# Antibody substitutions against a surface layer protein A domain

The site posed a mixed chemical problem: lysines and arginines lay among exposed tyrosines, small nonpolar patches and a serine-rich loop. A binder had to cover the nonpolar surface while accommodating positive charge and supplying hydrogen-bond partners. The target was a surface layer protein A domain-containing protein from Lactobacillaceae, and the binder was an antibody Fv. All structures and outcomes here were computed predictions, with no experimental test.

Target sequence: MRKTTLVLTTVLATLTIGGGVSAQAATKVPVGMRHAWYQKLKDAKDPEFIKLTKNSIDSGSKAYHTKLKGARLQVIKKSGGWYQIGARGITNPTYKLKKLKIGGTKRTVLLKKYSKSSHYASVYLKGKKTVLPLANAEYFLK

Starting Fv: VH: QVQLQESGPGLVKPSQTLSLTCSFSGFSLSTDYISVGWIRQPSGKGLEWLAMINDEDEKVYNPSLKSRLTISKDTSKNQVSLKITSVTAADTAVYFCAHSGFLGAILTYWGQGTLVTVSS VL: DIQMTQSTSSLSASVGDRVTITCRASQSVRDQLNWYQQKPGKAVKLLIYYGENLFSGVPSRFSGSGSGTDYTLTISSLQQEDFATYFCQQTYRVPFTFGQGTKLEIK

This is the structural model for those sequences.
């Protein structure tokens, strides 16, 4: 519908006139991230997960998780392959794909980092049952 | 402007059910990704997280109190309720409700609290 | 349950002082650590979320740091309105537990 497009264009044009440089803002969850990711440590009864689609995130554990989708979800591409994913109006965690050697096997992992100054990111693997060694649960960011 | 206000009975006798209501404005539990939670604070003591309910009617309870707690919502009235059964003096506290919006279980805006005393 | 320990229950300080309040978790909380300010008769206020992020409207003299199990709230130049009780909270695992609080008092 042209009116829906006009409303979005008008909002973007208004923001562009007022703001100028939000060019790193809205995008979609990268295709490579669109999976269910798990941190299943050896003794974990309720492993943490991150489930990503094109326009949604569901993250946490079975005991407590939050879901965010559609218009409320903001995805912002940052530098170095990092993406900020979460709700509008807050500083959200950032996510990156990386290939790491886990238990002798090179695997694509999802890295998650809550704070900009952190030297560590949490590591998540595809597959609910794949055990992540404790030594690989966090990745040091140089 | 997000605002929350607790109301409760003030005084409850031991073994009875404590009922609390959180009335709020500036948001709705029909809006995605918003929760309301309950926290209590006994006099001169720390805060204890009790329960949360979200827009999809998912409920999470403090496991140590789960058998005595019931959280519910009335979206049309902008209200959340908490019941605590079989109260004792240990349930005497100021009770707060709080908004958690888009930050998971992080409690972004709080009410001012309501004192409940359990006494004979 | 994850226990949150604020080793100092009370601090005395003067306006203009730099104040540091610490919080230790019994296990890593993965930076899901928040700080709140409480004054008697007032609504509790969120200050810091995810260890270091300033909530909207919170003065920049407040800052958070730490990771894993050890976290710190810092007030760089104490103001009269900052005398309050400060709580940390973890939001990594249910139940979402609080530290017992640190009361900041005027010297």
């Amino acid at each position: 519908m042209r009116k829906t497009t006009l409303v979005l264009t008008t909002v973007l044009a208004t923001l562009t006139i007022g703001g100028g440089v939000s060019a790193q803002a809205a995008t979609k969850v990268p295709v490579g991230m669109r999976h269910a990711w798990y941190q299943k440590l050896k003794d974990a009864k309720d492993p943490e997960f991150i489930k990503l689609t094109k326009n949604s995130i569901d993250s946490g554990s079975k005991a407590y998780h939050t879901k965010l989708k559609g218009a409320r979800l903001q995805v912002i591409k940052k530098s170095g392959g990092w993406y900020q994913i979460g709700a509008r109006g807050i500083t959200n965690p950032t996510y990156k794909l990386k290939k790491l050697k886990i238990g002798g096997t090179k695997r694509t992992v999802l890295l998650k980092k809550y704070s900009k100054s952190s030297h560590y990111a949490s590591v998540y693997l595809k597959g609910k049952k794949t055990v992540l060694p404790l030594a690989n649960a966090e990745y040091f960011l140089k | 402007q997000v605002q929350l206000q607790e109301s409760g009975p003030g005084l409850v006798k031991p073994s009875q059910t404590l009922s609390l209501t959180c009335s709020f404005s500036g948001f709705s539990l029909s809006t995605d990704y918003i929760s309301v939670g309950w926290i209590r604070q006994p006099s001169g003591k720390g805060l204890e997280w009790l329960a949360m309910i979200n827009d999809e009617d998912e409920k999470v309870y403090n496991p140590s109190l789960k058998s005595r707690l019931t959280i519910s919502k009335d979206t049309s009235k902008n209200q959340v309720s908490l019941k605590i059964t079989s109260v004792t003096a240990a349930d005497t506290a100021v009770y707060f409700c709080a908004h958690s919006g888009f930050l998971g279980a992080i409690l972004t805006y709080w009410g001012q609290g309501t004192l409940v005393t359990v006494s004979s | 349950d994850i226990q949150m320990t604020q080793s100092t229950s009370s601090l005395s300080a003067s306006v203009g002082d730099r104040v540091t309040i610490t919080c230790r978790a019994s296990q890593s909380v993965r930076d899901q650590l928040n700080w709140y300010q409480q004054k008697p008769g007032k609504a509790v206020k969120l200050l810091i979320y995810y260890g270091e992020n300033l909530f909207s409207g919170v003065p920049s003299r407040f800052s958070g740091s730490g990771s894993g199990t050890d976290y710190t709230l810092t007030i760089s130049s104490l103001q009269q309105e900052d005398f309050a009780t400060y709580f940390c909270q973890q939001t990594y695992r249910v139940p979402f537990t609080f530290g017992q609080g640190t009361k900041l008092e005027i010297k």

Numbering runs sequentially along each chain. Antibody residues carry a VH or VL label, and unlabelled residues belong to the target. Each variant was compared with its parent, the best design up to that point.

## VL Tyr50Ala

VL Tyr50, in CDR-L2, rested against Pro93 and Tyr114. Cutting it back to alanine was predicted to diminish binding greatly, and the starting design remained the parent. The variant could not be placed reliably on the target. A methyl group probably could not replace a broad ring lying against proline and tyrosine.

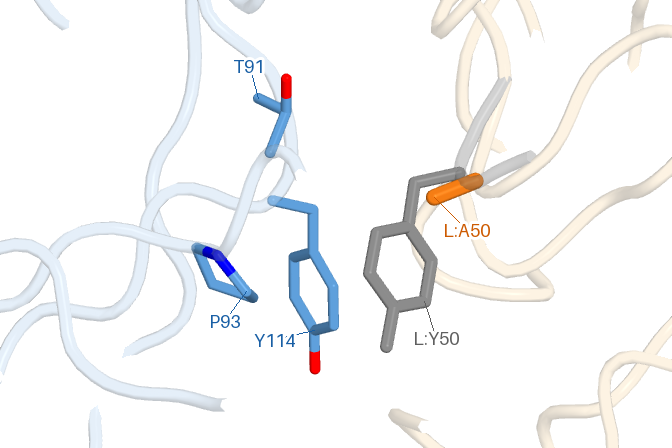
VL Tyr50Ala beside Thr91, Pro93 and Tyr114, with the old side chain gray, the new one orange and target residues blue. Each close-up shows one of several predicted models, with close polar atoms joined by dashes; the description keeps to bonds found in a majority of the models.

## VL Arg30Leu and VL Arg93His

This variant replaced VL Arg30 in CDR-L1, which hydrogen-bonded to Gln39, and VL Arg93 in CDR-L3, which bonded to the Asp46 backbone. The modelled interaction became much weaker, and the pair was dropped. No dependable binding geometry emerged. Leucine and histidine both lack arginine's reach as a hydrogen-bond donor, a plausible cause, but their effects could not be separated.

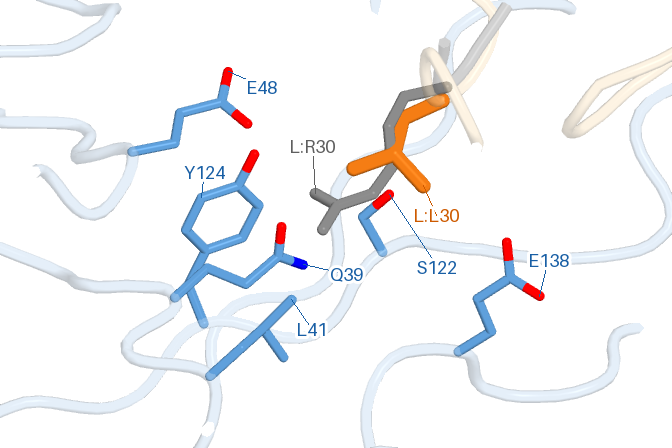
VL Arg30Leu with nearby target residues, including Gln39, Glu48 and Glu138.

## VL Gln32Lys

VL Gln32, in CDR-L1, lay against Tyr114 and hydrogen-bonded to it. Lysine here was computed to be strongly unfavorable and was not kept. The complex was too uncertain for new contacts to be assigned. A longer side chain may have fitted poorly, and positive charge near Lys112 may have added to the cost.

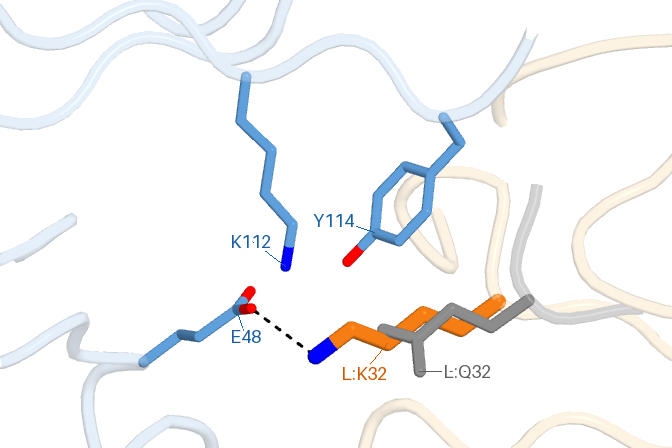
VL Gln32Lys with Glu48, Lys112 and Tyr114.

## VL Phe96Leu

In CDR-L3, VL Phe96 made contact with Tyr64. With leucine in its place the modelled interaction got weaker, so phenylalanine stayed. The variant's position on the target was uncertain. Since leucine is also hydrophobic, the loss suggested that Tyr64 was better matched by a larger, flat ring.

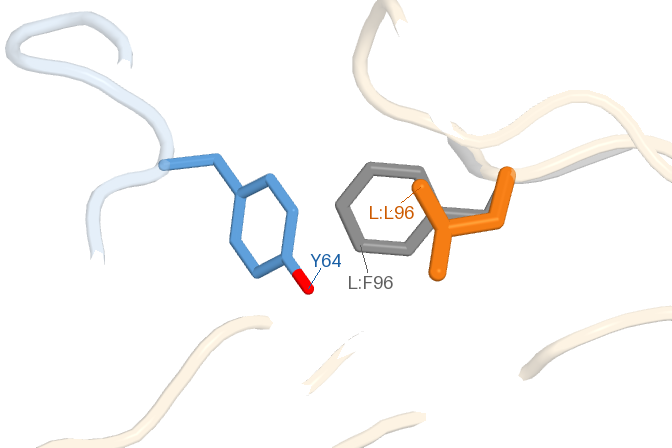
VL Phe96Leu beside Tyr64.

## VL Tyr50Phe

This substitution removed only the hydroxyl from VL Tyr50, the ring against Pro93 and Tyr114. It was predicted to boost binding, and the variant became the parent.

Phenylalanine kept the same partners. Elsewhere, new packing appeared between VH Met52 and Tyr64, VH Glu56 and Lys67, and VH Leu103 and Ile57. Set beside the alanine result, this implied that the ring mattered more than its hydroxyl, although the local contacts did not explain the gain.

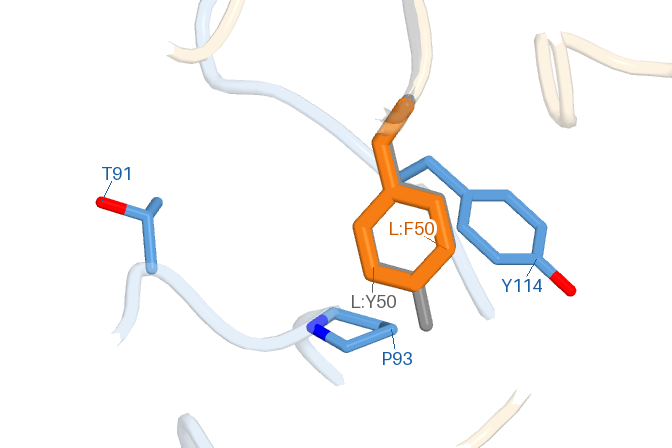
VL Tyr50Phe near Thr91, Pro93 and Tyr114, with the old binder laid onto the new pose.

## VH Tyr109Leu

VH Tyr109, in CDR-H3, had no persistent contact with the target. Exchanging it for leucine was computed to be unfavorable, and the parent was retained.

Leucine found no lasting partner either, but the antibody shifted. VH Leu103 gained contact with Ile90, while CDR-H1 lost the packing of VH Thr31 on Arg72 and VH Tyr33 on Leu68, along with the bond from VH Asp32 to the Lys69 backbone. The tyrosine may have supported the binding loops from within the antibody.

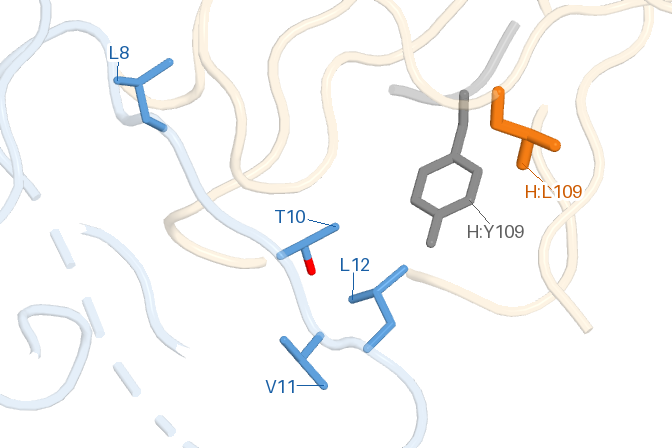
VH Tyr109Leu with target residues Leu8, Thr10, Val11 and Leu12.

## VL Arg30Asn and VL Glu52Gln

Both substitutions exchanged a charge for a neutral amide. In the parent, VL Arg30 bonded to Gln39 and formed a salt bridge with Glu138. VL Glu52, in CDR-L2, lay against Ser115 and hydrogen-bonded to Ser115, Ser117 and the backbone of Lys116 and Ser117.

Together the changes were predicted to diminish binding sharply, and neither was carried forward. No reliable complex was obtained. Losing the salt bridge, or the carboxylate that engaged the serine loop, could each have been responsible.

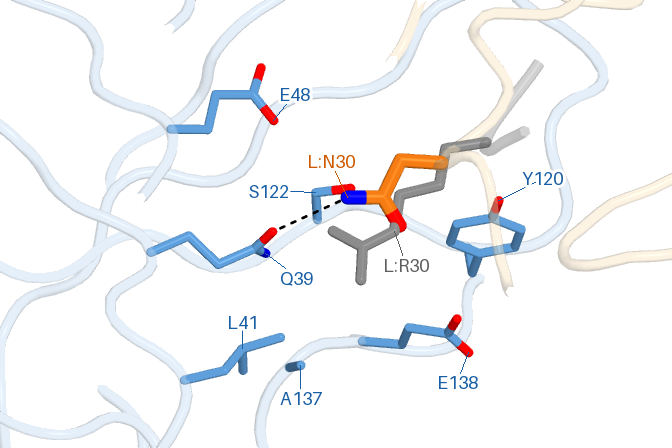
VL Arg30Asn with surrounding target residues, including Gln39 and Glu138.

## VH Leu103Lys

VH Leu103, in CDR-H3, nestled against Ile57 and Thr66. Lysine weakened the modelled interaction and was set aside.

The new residue still touched Thr66, bonded through its own backbone to Tyr64, and bonded to the Lys67 backbone, but its charge came close to Arg72. The antibody moved, separating VH Thr31 from Arg72, VH Asp32 from Lys69, and VH Met52 from Tyr64. Repulsion and lost nonpolar packing probably outweighed the added hydrogen bonds.

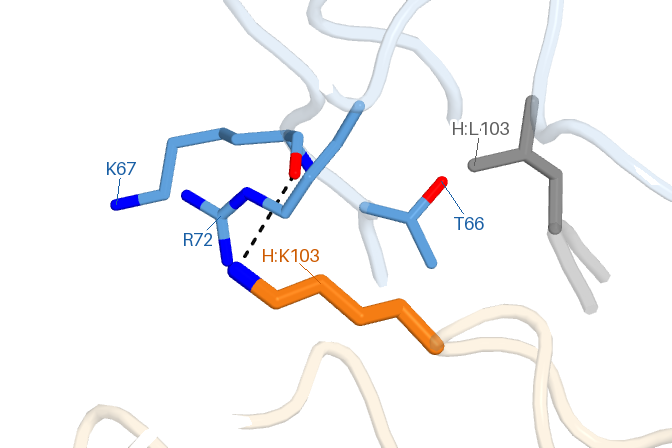
VH Leu103Lys near Thr66, Lys67 and Arg72, with the old binder superimposed on the new pose.

## VH Tyr33Asp

Aspartate replaced VH Tyr33, a CDR-H1 ring that leaned on Leu68 and Arg72. Predicted binding was essentially unchanged, and the parent stood. The aspartate only grazed Lys67, Leu68 and Ala87, while VH Phe102 gained packing against Ala87. The ring appeared dispensable, and a negative charge brought no evident net benefit despite its basic neighbors.

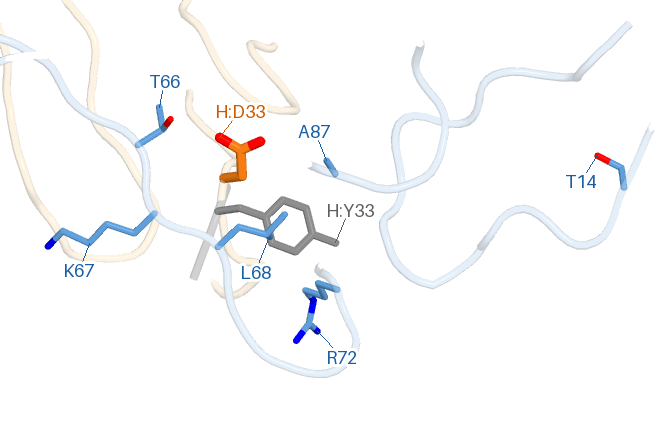
VH Tyr33Asp among target residues including Lys67, Leu68, Arg72 and Ala87.

## VL Gln32Tyr

Tyrosine took the place of VL Gln32, the amide that touched and bonded to Tyr114. The substitution was computed to be highly unfavorable and was discarded.

The new ring lay on Tyr114 and bonded to Lys112, and VL Arg93 reached the Asp46 backbone. However, the Fv shifted, losing the VH Asp32 bond to Lys69 and the packing of VH Met52 on Tyr64 and VH Glu56 on Lys67. Accommodating extra bulk in VL seemed to come at the expense of VH.

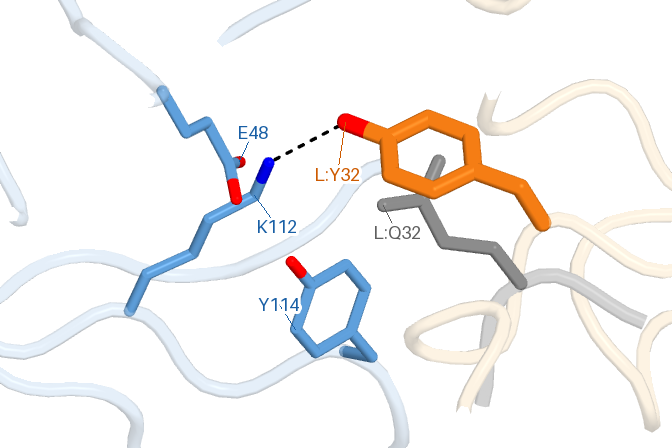
VL Gln32Tyr with Glu48, Lys112 and Tyr114.

## VH Gly101Ala and VL Phe50Tyr

This variant added a methyl group to VH Gly101, a CDR-H3 residue that just brushed Ala87, and restored the hydroxyl to VL Phe50, against Pro93 and Tyr114. The modelled interaction got stronger, and both substitutions entered the parent.

Neither position changed partners, so the contacts offered no explanation. The variant differed from the starting design only by VH Gly101Ala, which indirectly pointed to a benefit from alanine, perhaps through a less flexible loop. The hydroxyl's effect alongside that alanine was not isolated.

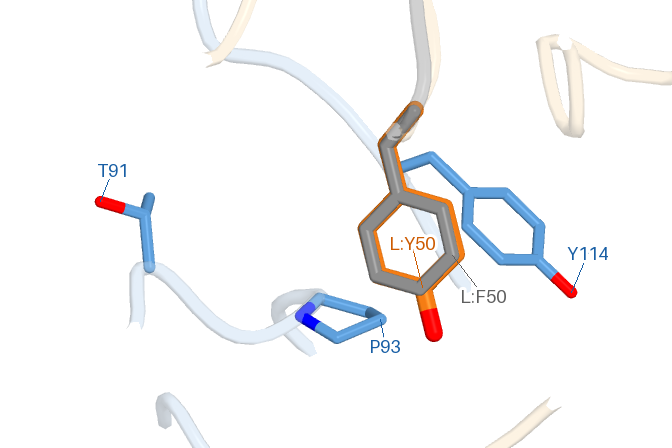
VL Phe50Tyr beside Thr91, Pro93 and Tyr114.

## VH Tyr33Gly

In this parent, VH Tyr33 rested on Arg72. Removing its side chain altogether was predicted to boost binding greatly, and the glycine variant became the parent.

VH Gly33 formed a backbone-to-backbone hydrogen bond with Lys67. Packing also spread, with VH Phe102 reaching Gly89, VH Leu103 reaching Leu68, and VL Tyr50 reaching Asn92. Aspartate had removed the ring in an earlier parent without benefit, so the gain probably depended on glycine's minimal size or conformational freedom letting the main chains meet.

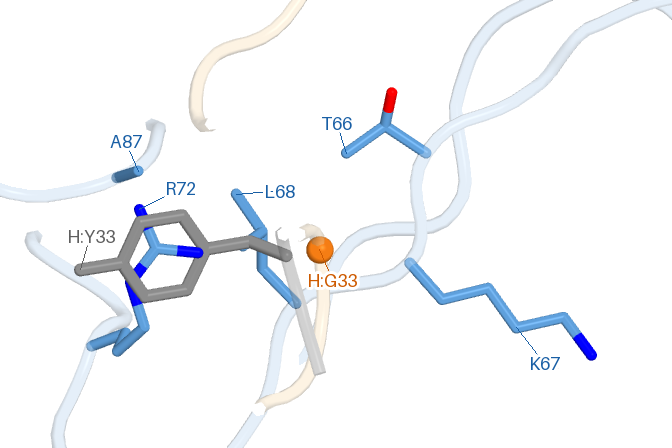
VH Tyr33Gly with Thr66, Lys67, Leu68, Arg72 and Ala87.

## VH Met52His

VH Met52, in CDR-H2, sat against Tyr64. Histidine was computed to be roughly neutral, and methionine was retained. The imidazole made contact with the same tyrosine, suggesting that this position could use either a flexible nonpolar chain or a polar ring of similar size.

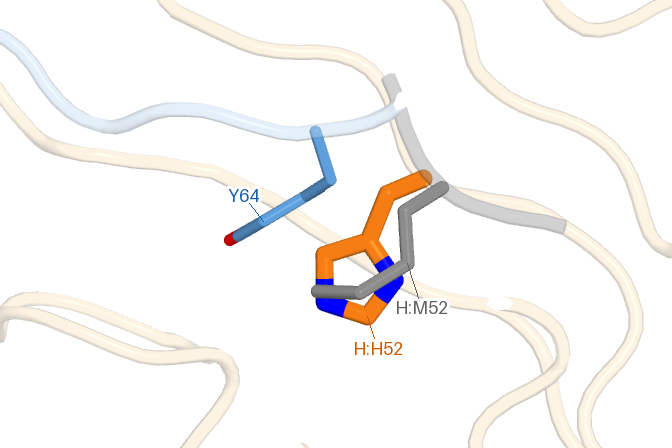
VH Met52His beside Tyr64.

## VL Arg93Lys

VL Arg93 made only glancing contact with Leu41 in the parent. Changing it to lysine left the modelled interaction about as strong, and the change was not adopted. Lysine had no consistent partner, although VL Asp31 gained packing and VL Glu52 a hydrogen bond at Ser115. The position appeared peripheral, at least while its positive charge was preserved.

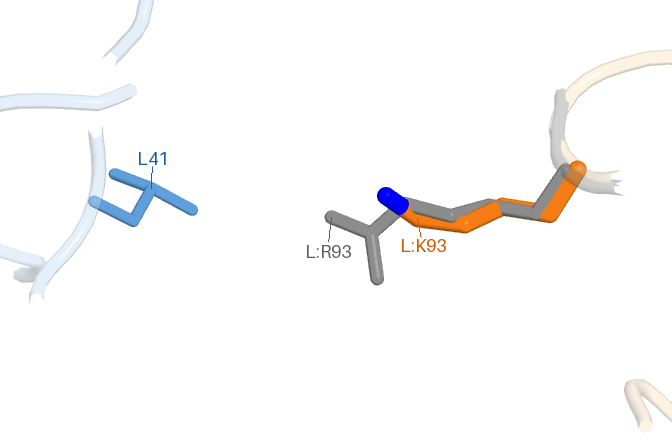
VL Arg93Lys near Leu41.

## VL Gln32Val

Valine removed the amide of VL Gln32, which still bonded to Tyr114 and lay against it. Predicted binding held about level, so glutamine stayed.

Valine preserved the packing without the hydrogen bond. VL Asp31 and VL Glu52 gained contacts with Ser115, while VH Asp32 lost its bond to Lys69 and VH Val60 left Tyr64. Given the lysine and tyrosine results in earlier parents, modest size seemed more important here than hydrogen bonding.

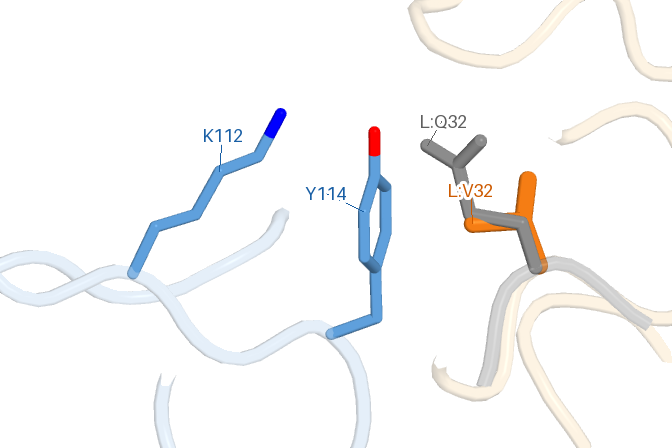
VL Gln32Val with Lys112 and Tyr114.

## VL Asn53Leu

VL Asn53, in CDR-L2, touched Thr91. Leucine was computed to be neither favorable nor unfavorable, and the parent was kept.

Leucine spanned Thr91 and Ser115, while VL Asp31 gained packing on Tyr114 and VL Phe55 on Ile90. VL Glu52 acquired a bond to Ser115 but gave up those to the backbone of Lys116 and Ser117. The added packing and the lost polar contacts may have cancelled out.

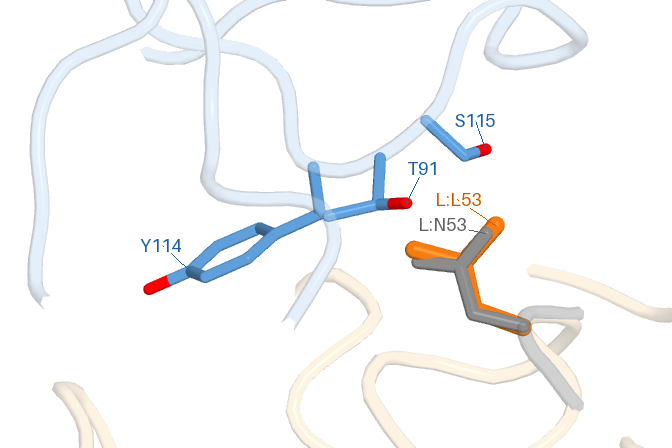
VL Asn53Leu with Thr91, Tyr114 and Ser115.

## The resulting design: VH Tyr33Gly and VH Gly101Ala

The best design was the VH Tyr33Gly variant, which also carried VH Gly101Ala. Its VL matched the start, since position 50 had returned to tyrosine. It was predicted to bind far better than the starting Fv, and its interface was modelled with confidence.

Final Fv: VH: QVQLQESGPGLVKPSQTLSLTCSFSGFSLSTDGISVGWIRQPSGKGLEWLAMINDEDEKVYNPSLKSRLTISKDTSKNQVSLKITSVTAADTAVYFCAHSAFLGAILTYWGQGTLVTVSS VL: DIQMTQSTSSLSASVGDRVTITCRASQSVRDQLNWYQQKPGKAVKLLIYYGENLFSGVPSRFSGSGSGTDYTLTISSLQQEDFATYFCQQTYRVPFTFGQGTKLEIK

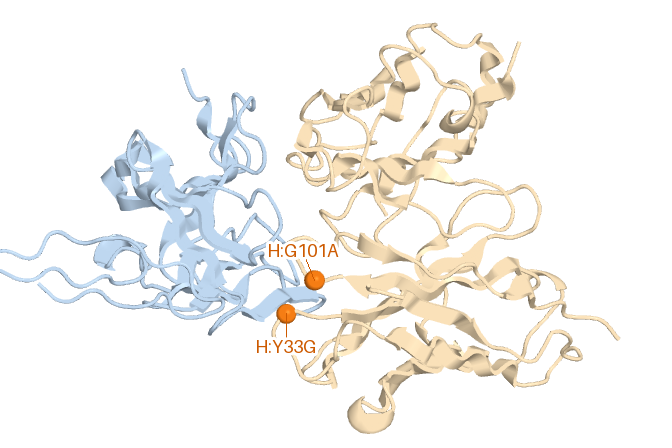
The whole final complex, with the target pale blue, the binder pale orange and side chains that differ from the start as orange spheres.

## What the predictions favored

The predictions favored rings and nonpolar side chains over the target's hydrophobic patches. VL position 50 called for tyrosine or phenylalanine against Pro93 and Tyr114. Tyr64 was better served by phenylalanine than leucine at VL position 96, and accepted methionine or histidine at VH position 52. In CDR-H3, VH Phe102 covered Ala87, Gly89 and Ile90, while VH Leu103 covered Thr66, Leu68 and Pro93.

Compact residues were preferred elsewhere: glycine at VH position 33 against the Lys67 backbone, probably alanine at VH position 101, and glutamine or valine at VL position 32. The best model paired VH Glu56 with Lys67, VL Arg30 with Glu138, and VL Glu52 with the serine loop, although none of these charged residues was changed alone.

The models argued against lysine or tyrosine at VL position 32, lysine at VH position 103 near Arg72, and neutralizing VL Arg30 and VL Glu52 together. They also favored keeping VH Tyr109 despite its lack of a steady target partner, and avoiding substitutions that gained local contacts while pulling CDR-H1 away from the target.